A binder at this site had to cover hydrophobic side chains while also satisfying the exposed backbone and polar residues among them. The target was acyl-[acyl-carrier-protein]--UDP-N-acetylglucosamine O-acyltransferase from Planctomycetales, possibly a single domain of it, and the binder was a nanobody. All structures and effects on binding were computed, not measured, and reflect a prediction model's judgment of the interface.

Target sequence: MATYIADSAVVDPRAEIAEDVHIGPFCVIGPHVTIGRGTRLENSVTVMGHVTIGEENHLFPHTVIGGHPGS

Starting nanobody: DVQLVESGGGSVQAGGSLRLSCAASGKTSSLYAMGWFRQAPGKEREGVAAGITSDGSTYYADSVKGRFTVSLDNAENTVYLQMNSLKPEDTALYYCAAIILVRLPGGTYELNSYWGQGTQVTVSS

Here is the predicted structure of the unmutated complex.
Amino acid sequence: MATYIADSAVVDPRAEIAEDVHIGPFCVIGPHVTIGRGTRLENSVTVMGHVTIGEENHLFPHTVIGGHPGS
Amino acid sequence: DVQLVESGGGSVQAGGSLRLSCAASGKTSSLYAMGWFRQAPGKEREGVAAGITSDGSTYYADSVKGRFTVSLDNAENTVYLQMNSLKPEDTALYYCAAIILVRLPGGTYELNSYWGQGTQVTVSS
């Protein structure tokens, strides 16, 4: 399956996105993010900072990684 | 490794209630979130409800708002889903899911999600 990125998502071109990835509407993906094969991001997921997401993950809508004031 | 064990599924008539539970064991110190996905036959797996361990924030799919309640017991690494006013459309295999977020030296994060085997919920009219 090919990677799908919703029109309303903002994915930095420097991000490393593998095949068979699904990026839902209104997601924001920063430049230092790696997303492994088969991972599915539901709507409004934000991933910023230096983050490695493995293969076959499924993130709930509105998940925010790297933008948190703490861990 | 994190292992997830769901329970509480079953058959119920429309309008009824069920309570699902899911306990996480193993390397749970970096639990970021726990929640529930579901997959009905012929449909894609969809998010149902989730909670964030650090602040208790919750998410609900529009189709379940007002009927389902997610809650977390951080001391027991357990997530619950109270399902009220069940409809035949809620029939699905319900998966417990956990997000583990590990902060490495230098500020890099490593994220993985883990899944249970699923528990069947069947709602008959």

Numbering runs sequentially along each chain, not by an antibody scheme, and residues belong to the nanobody unless marked as the target's. Initially, CDR3 paired with the target backbone from His50 to Gly54, while framework and CDR2 residues gathered around target His58 to His62.

The first mutant, Ser113Tyr, replaced a CDR3 serine that hydrogen-bonded to target Asn57 and the backbone of target His58. The calculation strongly disfavored it. No reliable binding pose emerged, perhaps because these surroundings could not accommodate the ring.

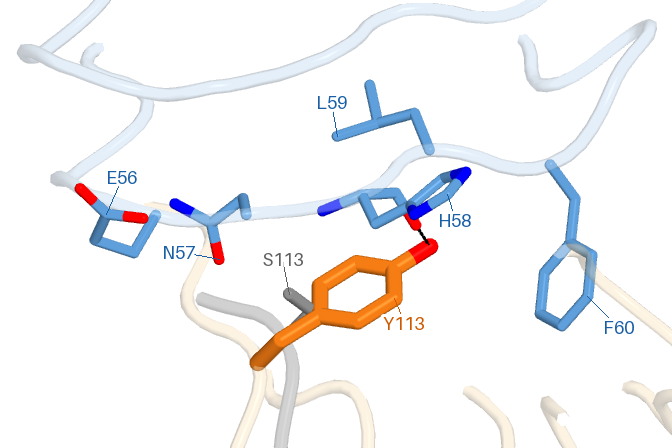
Ser113Tyr is shown with target Asn57, His58, Leu59 and Phe60, the old side chain in gray, the new in orange and the target in blue. Each close-up shows one of several predicted models, with close polar atoms joined by dashes; the discussion ignores those that don't recur across predictions.

Leu111Pro + Ser113Ala changed that serine and a CDR3 leucine, which made backbone hydrogen bonds with target Thr52 and Gly54 and lay against target Ile53, Leu59 and Ile65. Predicted binding fell sharply, and the nanobody could not be placed with confidence. Proline lacks a backbone NH and alanine a hydroxyl, so either could have broken hydrogen bonds.

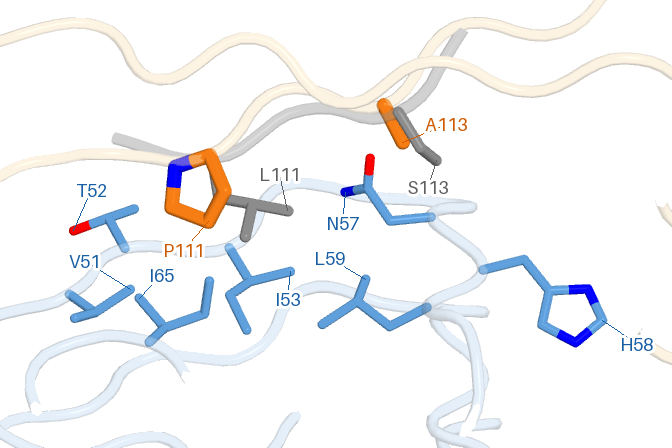
Leu111Pro + Ser113Ala is overlaid on the earlier pose, beside target Thr52, Ile53 and Asn57.

Tyr59Trp + Ile99Glu altered a CDR2 tyrosine touching target Pro61 and His62, and a CDR3 isoleucine touching target Leu59 and Phe60. The pair was predicted to strengthen binding and became the current lead. Both positions kept their contacts, and Glu99 added hydrogen bonds to target Thr63 and the backbone of target Phe60. Elsewhere, Ala97 met target Phe60 and Asn112 bonded to target Asn57. The added polar contacts may have helped, though neither mutation was tested alone.

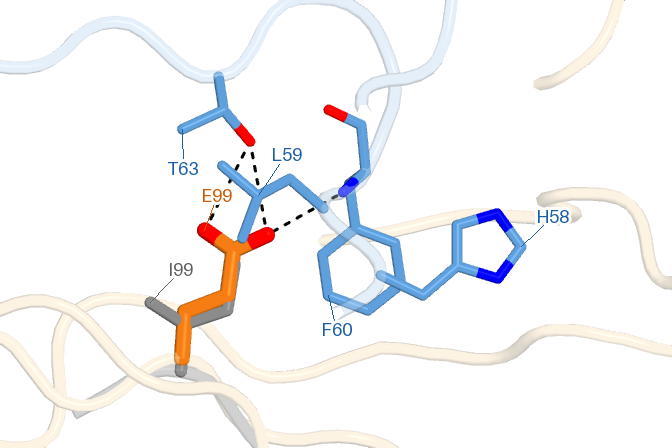
Ile99Glu is shown with target Leu59, Phe60 and Thr63.

Trp59Lys + Leu111Ile exchanged the new ring over target Pro61 and His62, along with the leucine beside target Ile53. The mutant was predicted to be very damaging and gave no dependable pose. Lost aromatic packing or awkward branching next to the paired backbone could have been responsible.

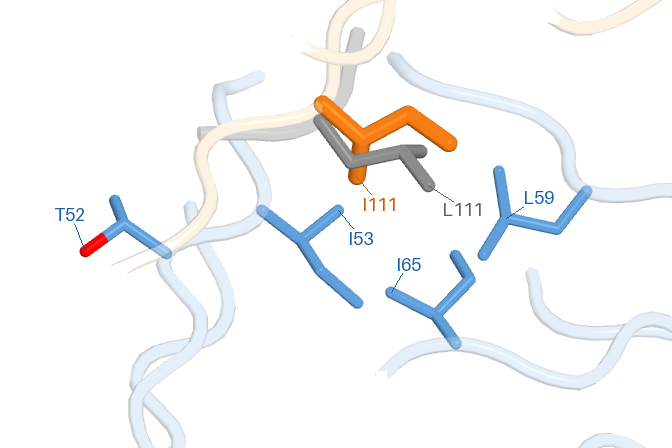
Leu111Ile is shown with target Thr52, Ile53, Leu59 and Ile65.

Ser113Tyr was then made in the current lead, where the serine still bonded to target Asn57 and His58. It was again predicted to weaken binding greatly. The complex was uncertain, suggesting that Trp59 and Glu99 were not enough to accommodate tyrosine.

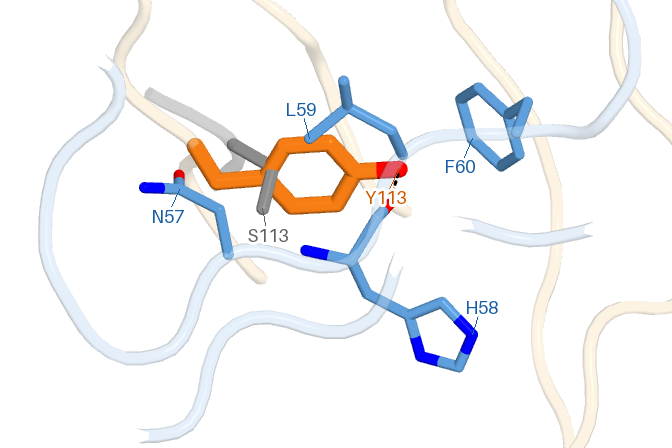
Ser113Tyr appears beside target Asn57 through Phe60.

Glu99Pro + Ser113Tyr combined that substitution with removal of the glutamate bonded to target Phe60 and Thr63. This was heavily disfavored by the calculation, with no credible pose. Tyrosine alone had already done similar harm, so proline's share was unclear.

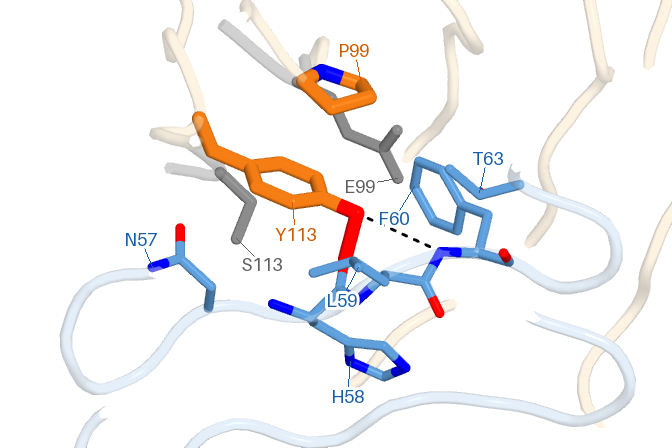
Glu99Pro + Ser113Tyr appears with target Asn57, Phe60 and Thr63.

Tyr109Leu + Ser113Gly changed the serine and a CDR3 tyrosine whose backbone paired with target His50 and Thr52. Modelled binding weakened. Leu109 kept the pairing and touched target Val51, but Gly113 retained only its backbone bond to target Asn57. The bonds from Glu99 to target Thr63 and from Asn112 to target Asn57 also vanished, so a thinner polar network was a plausible cause.

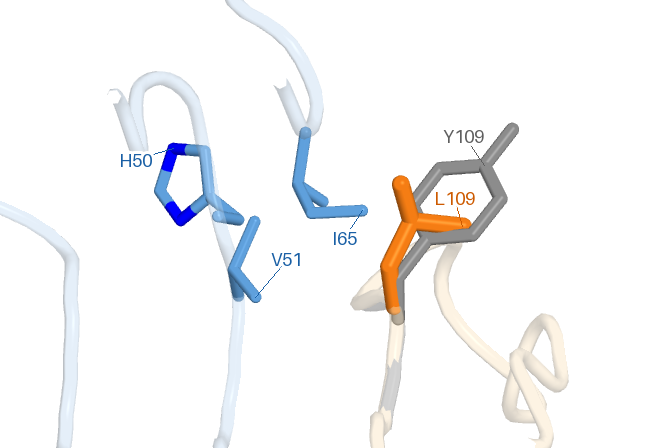
Tyr109Leu is shown with target His50, Val51 and Ile65.

Tyr32Phe + Gly35Arg altered CDR1, where the tyrosine bonded to the backbone of target Val64 and touched target Ile65, and the glycine grazed target Phe60. The prediction was severely damaging, leaving no trustworthy pose. Arginine may have crowded the interface, or the missing hydroxyl may have mattered.

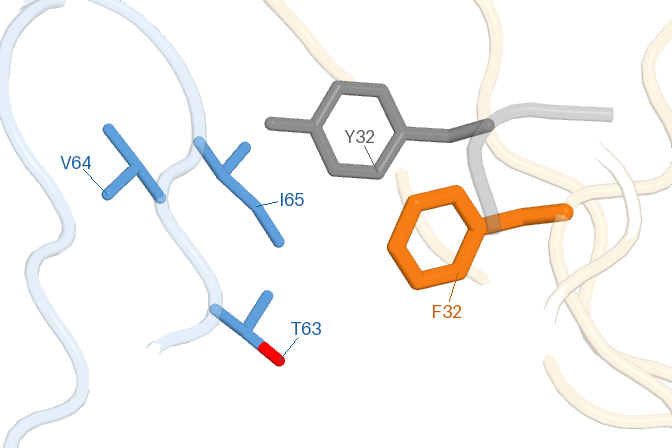
Tyr32Phe is shown with target Thr63, Val64 and Ile65.

Leu111His + Ser113Ala replaced the leucine among target Ile53, Leu59 and Ile65, and the serine at target Asn57. The calculation strongly disfavored the pair and settled on no clear arrangement. Polar histidine probably suited that hydrophobic patch poorly, although alanine may have contributed.

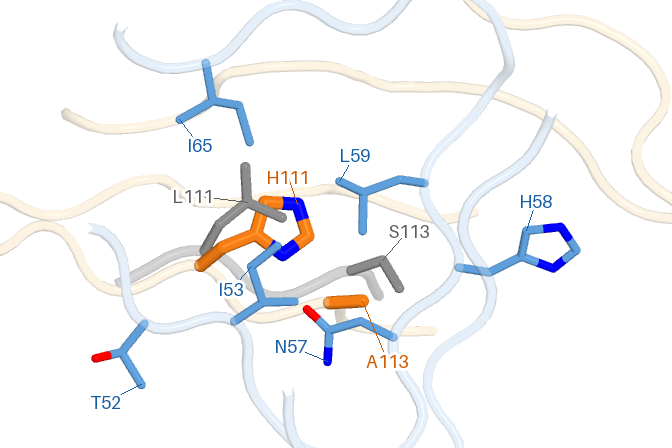
Leu111His + Ser113Ala appears with target Ile53, Asn57, Leu59 and Ile65.

Glu99His + Ser113Tyr swapped the glutamate bonded to target Phe60 and Thr63 and the serine bonded to target Asn57 and His58. Much weaker binding was predicted, without a reliable pose. Histidine at 99, like proline, apparently could not offset the tyrosine.

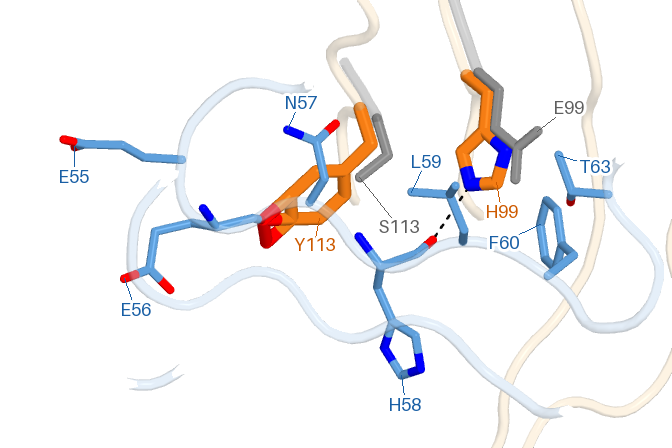
Glu99His + Ser113Tyr appears with target Asn57, Phe60 and Thr63.

Tyr109Arg + Ser113Leu revisited the tyrosine paired with target His50 and Thr52 and the serine at target Asn57. It was predicted to weaken binding. Arg109 preserved the pairing, while Leu113 reached target Phe60 but lacked the serine's side-chain hydrogen bonds, and Glu99 left target Leu59. The new packing seemingly did not repay those losses.

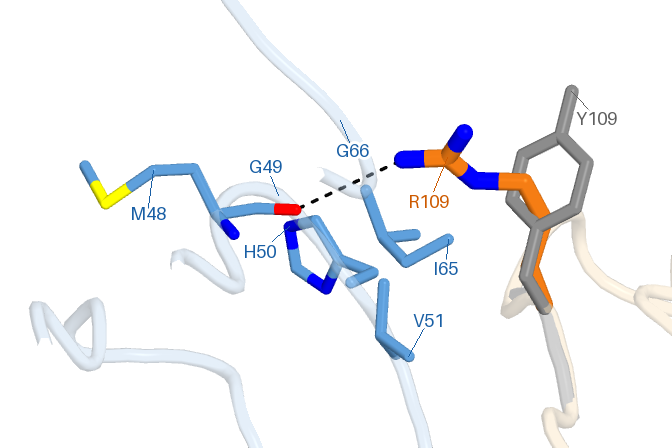
Tyr109Arg is shown with target His50, Val51 and Ile65.

Asn112Gly removed a CDR3 side chain hydrogen-bonded to target Asn57. It was predicted to be tolerated, with no real change, and was not kept. Glycine hardly reached that residue and Leu111 lost its bond to target Gly54, suggesting that both bonds were dispensable.

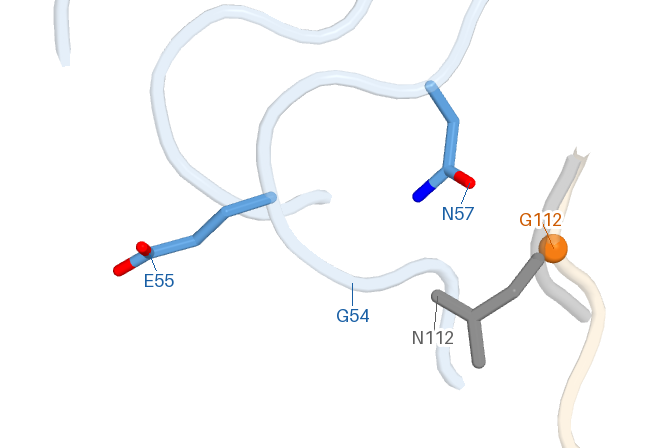
Asn112Gly is shown with target Gly54, Glu55 and Asn57.

Ala33Gln lengthened a CDR1 residue that had no consistent target contact. The calculation favored it, making it the current lead. Gln33 lay against target Phe60 and hydrogen-bonded to target Thr63, so the gain probably came from a side chain long and polar enough to do both.

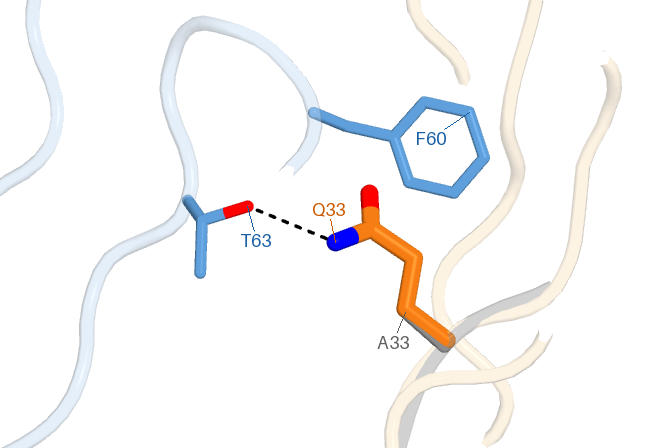
Ala33Gln is shown with target Phe60 and Thr63.

Tyr32His + Ser113Tyr changed the tyrosine contacting target Val64 and Ile65 and the serine contacting target Asn57 and His58. The pair was predicted to be advantageous and became the current lead. Tyr113 kept the backbone bond to target Asn57, stretched along target Asn57 through Phe60, and bonded to the backbone of target Phe60. Glu99 gave up that same bond and its packing, His32 made only glancing contact, and Trp59 gained target Phe60. Tyrosine seemed to take over the glutamate's role. Given its earlier failures, His32, Gln33 or both presumably made this possible.

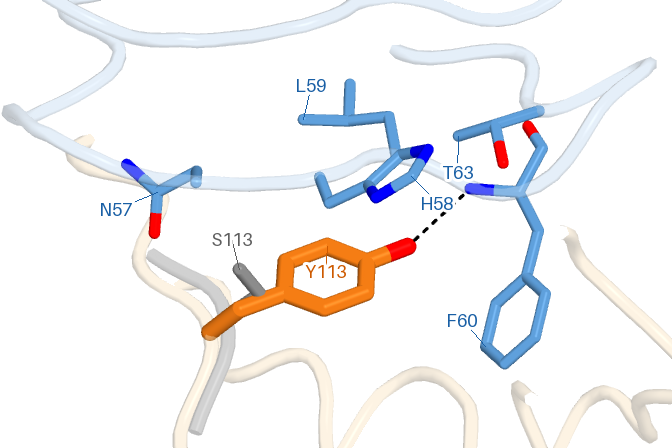
Ser113Tyr is shown with target Asn57 through Phe60 and Thr63.

Thr108Arg replaced a CDR3 threonine resting on target His50. Predicted binding was essentially unchanged, and the current lead stood. Arginine made the same contact and apparently found no new partner for its charge.

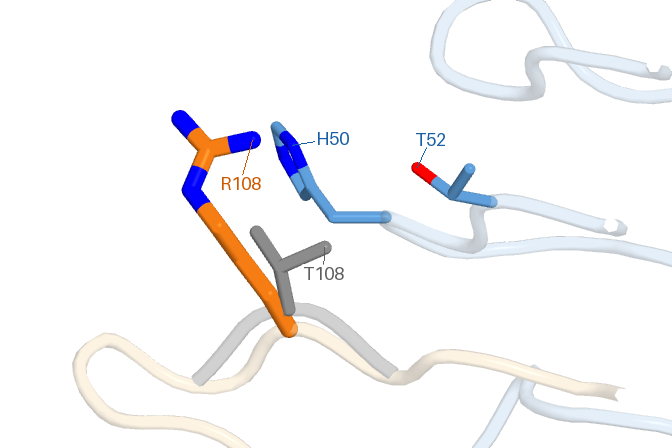
Thr108Arg is shown with target His50 and Thr52.

Thr108Asp + Tyr113Leu changed that threonine and the tyrosine spanning target Asn57 through Phe60. A large loss of binding was predicted. Asp108 still touched target His50, but Leu113 kept only the backbone bond to target Asn57 and packing with target Phe60, which Trp59 no longer reached. His32 and Glu99 recovered some contacts. Losing the tyrosine was the likelier cause, although the added negative charge could not be excluded.

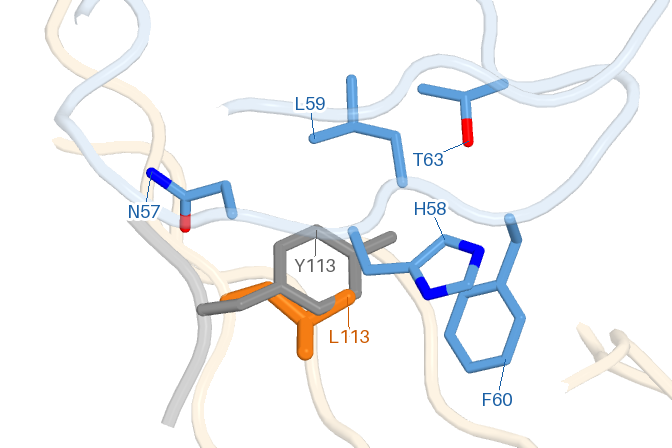
Tyr113Leu is shown with target Asn57 through Phe60 and Thr63.

Leu101Tyr + Thr108Ser altered a CDR3 leucine on target Ile65 and the threonine on target His50. The calculation disfavored it. Yet Ser108 kept its contact, Tyr101 added target Val51, Gly67 and Pro69, including a hydrogen bond to the glycine's backbone, and Tyr109 reached target Gly67 through Pro69. These contacts did not explain the decline.

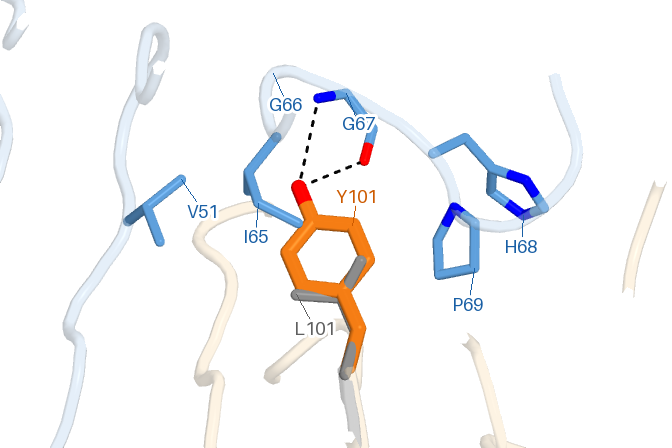
Leu101Tyr is shown with target Val51, Ile65, Gly67 and Pro69.

Thr108Arg + Glu110Thr changed the threonine on target His50 and a CDR3 glutamate that only brushed target Thr52. The pair was predicted to be neutral and was not adopted. Contacts stayed alike, consistent with peripheral roles for both side chains.

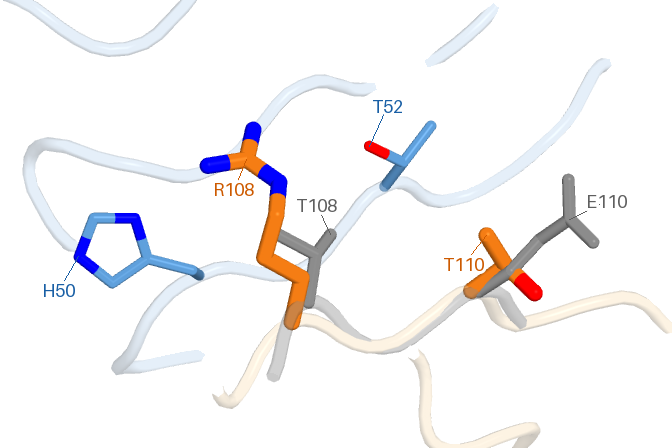
Thr108Arg + Glu110Thr appears with target His50 and Thr52.

The best design overall carried Tyr32His + Ala33Gln + Tyr59Trp + Ile99Glu + Ser113Tyr. It had a confidently modelled interface, and the calculation favored it greatly over the start.

Final nanobody: DVQLVESGGGSVQAGGSLRLSCAASGKTSSLHQMGWFRQAPGKEREGVAAGITSDGSTWYADSVKGRFTVSLDNAENTVYLQMNSLKPEDTALYYCAAEILVRLPGGTYELNYYWGQGTQVTVSS

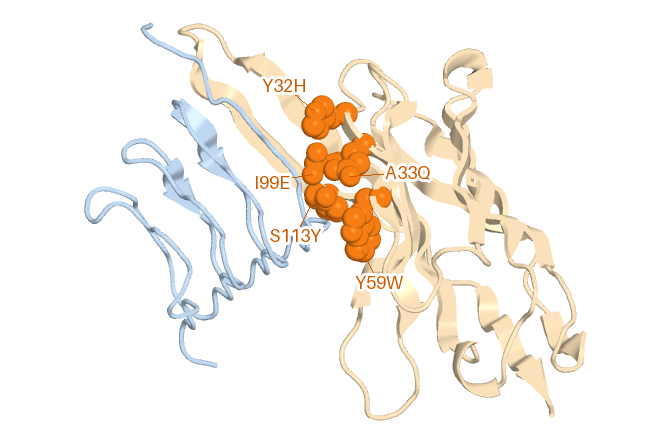
The final complex has the target in pale blue, the nanobody in pale orange and the mutated side chains as orange spheres.

The predictions favored a CDR3 whose backbone at 109 and 111 paired with target His50, Thr52 and Gly54, with Leu111 covering target Ile53, Leu59 and Ile65 and Leu101 beside it. They also favored enclosing target Phe60 with aromatic Phe37, Trp59 and Tyr113 and small Ala50 and Ala97, while Gln33 supplied a hydrogen bond to target Thr63. Tyrosine at 113 was favored only alongside His32 and Gln33, and serine fared best before then. Framework contacts from Arg45 and Trp115 to target His58, and the salt bridge from Glu44 to target Arg40, were retained but never tested.

Positions 108, 110 and 112 accepted some changes without predicted gain. The calculations argued against replacing Leu111, putting lysine at 59 or arginine at 35, and enlarging 101 to tyrosine, although each of these warnings came from double mutants.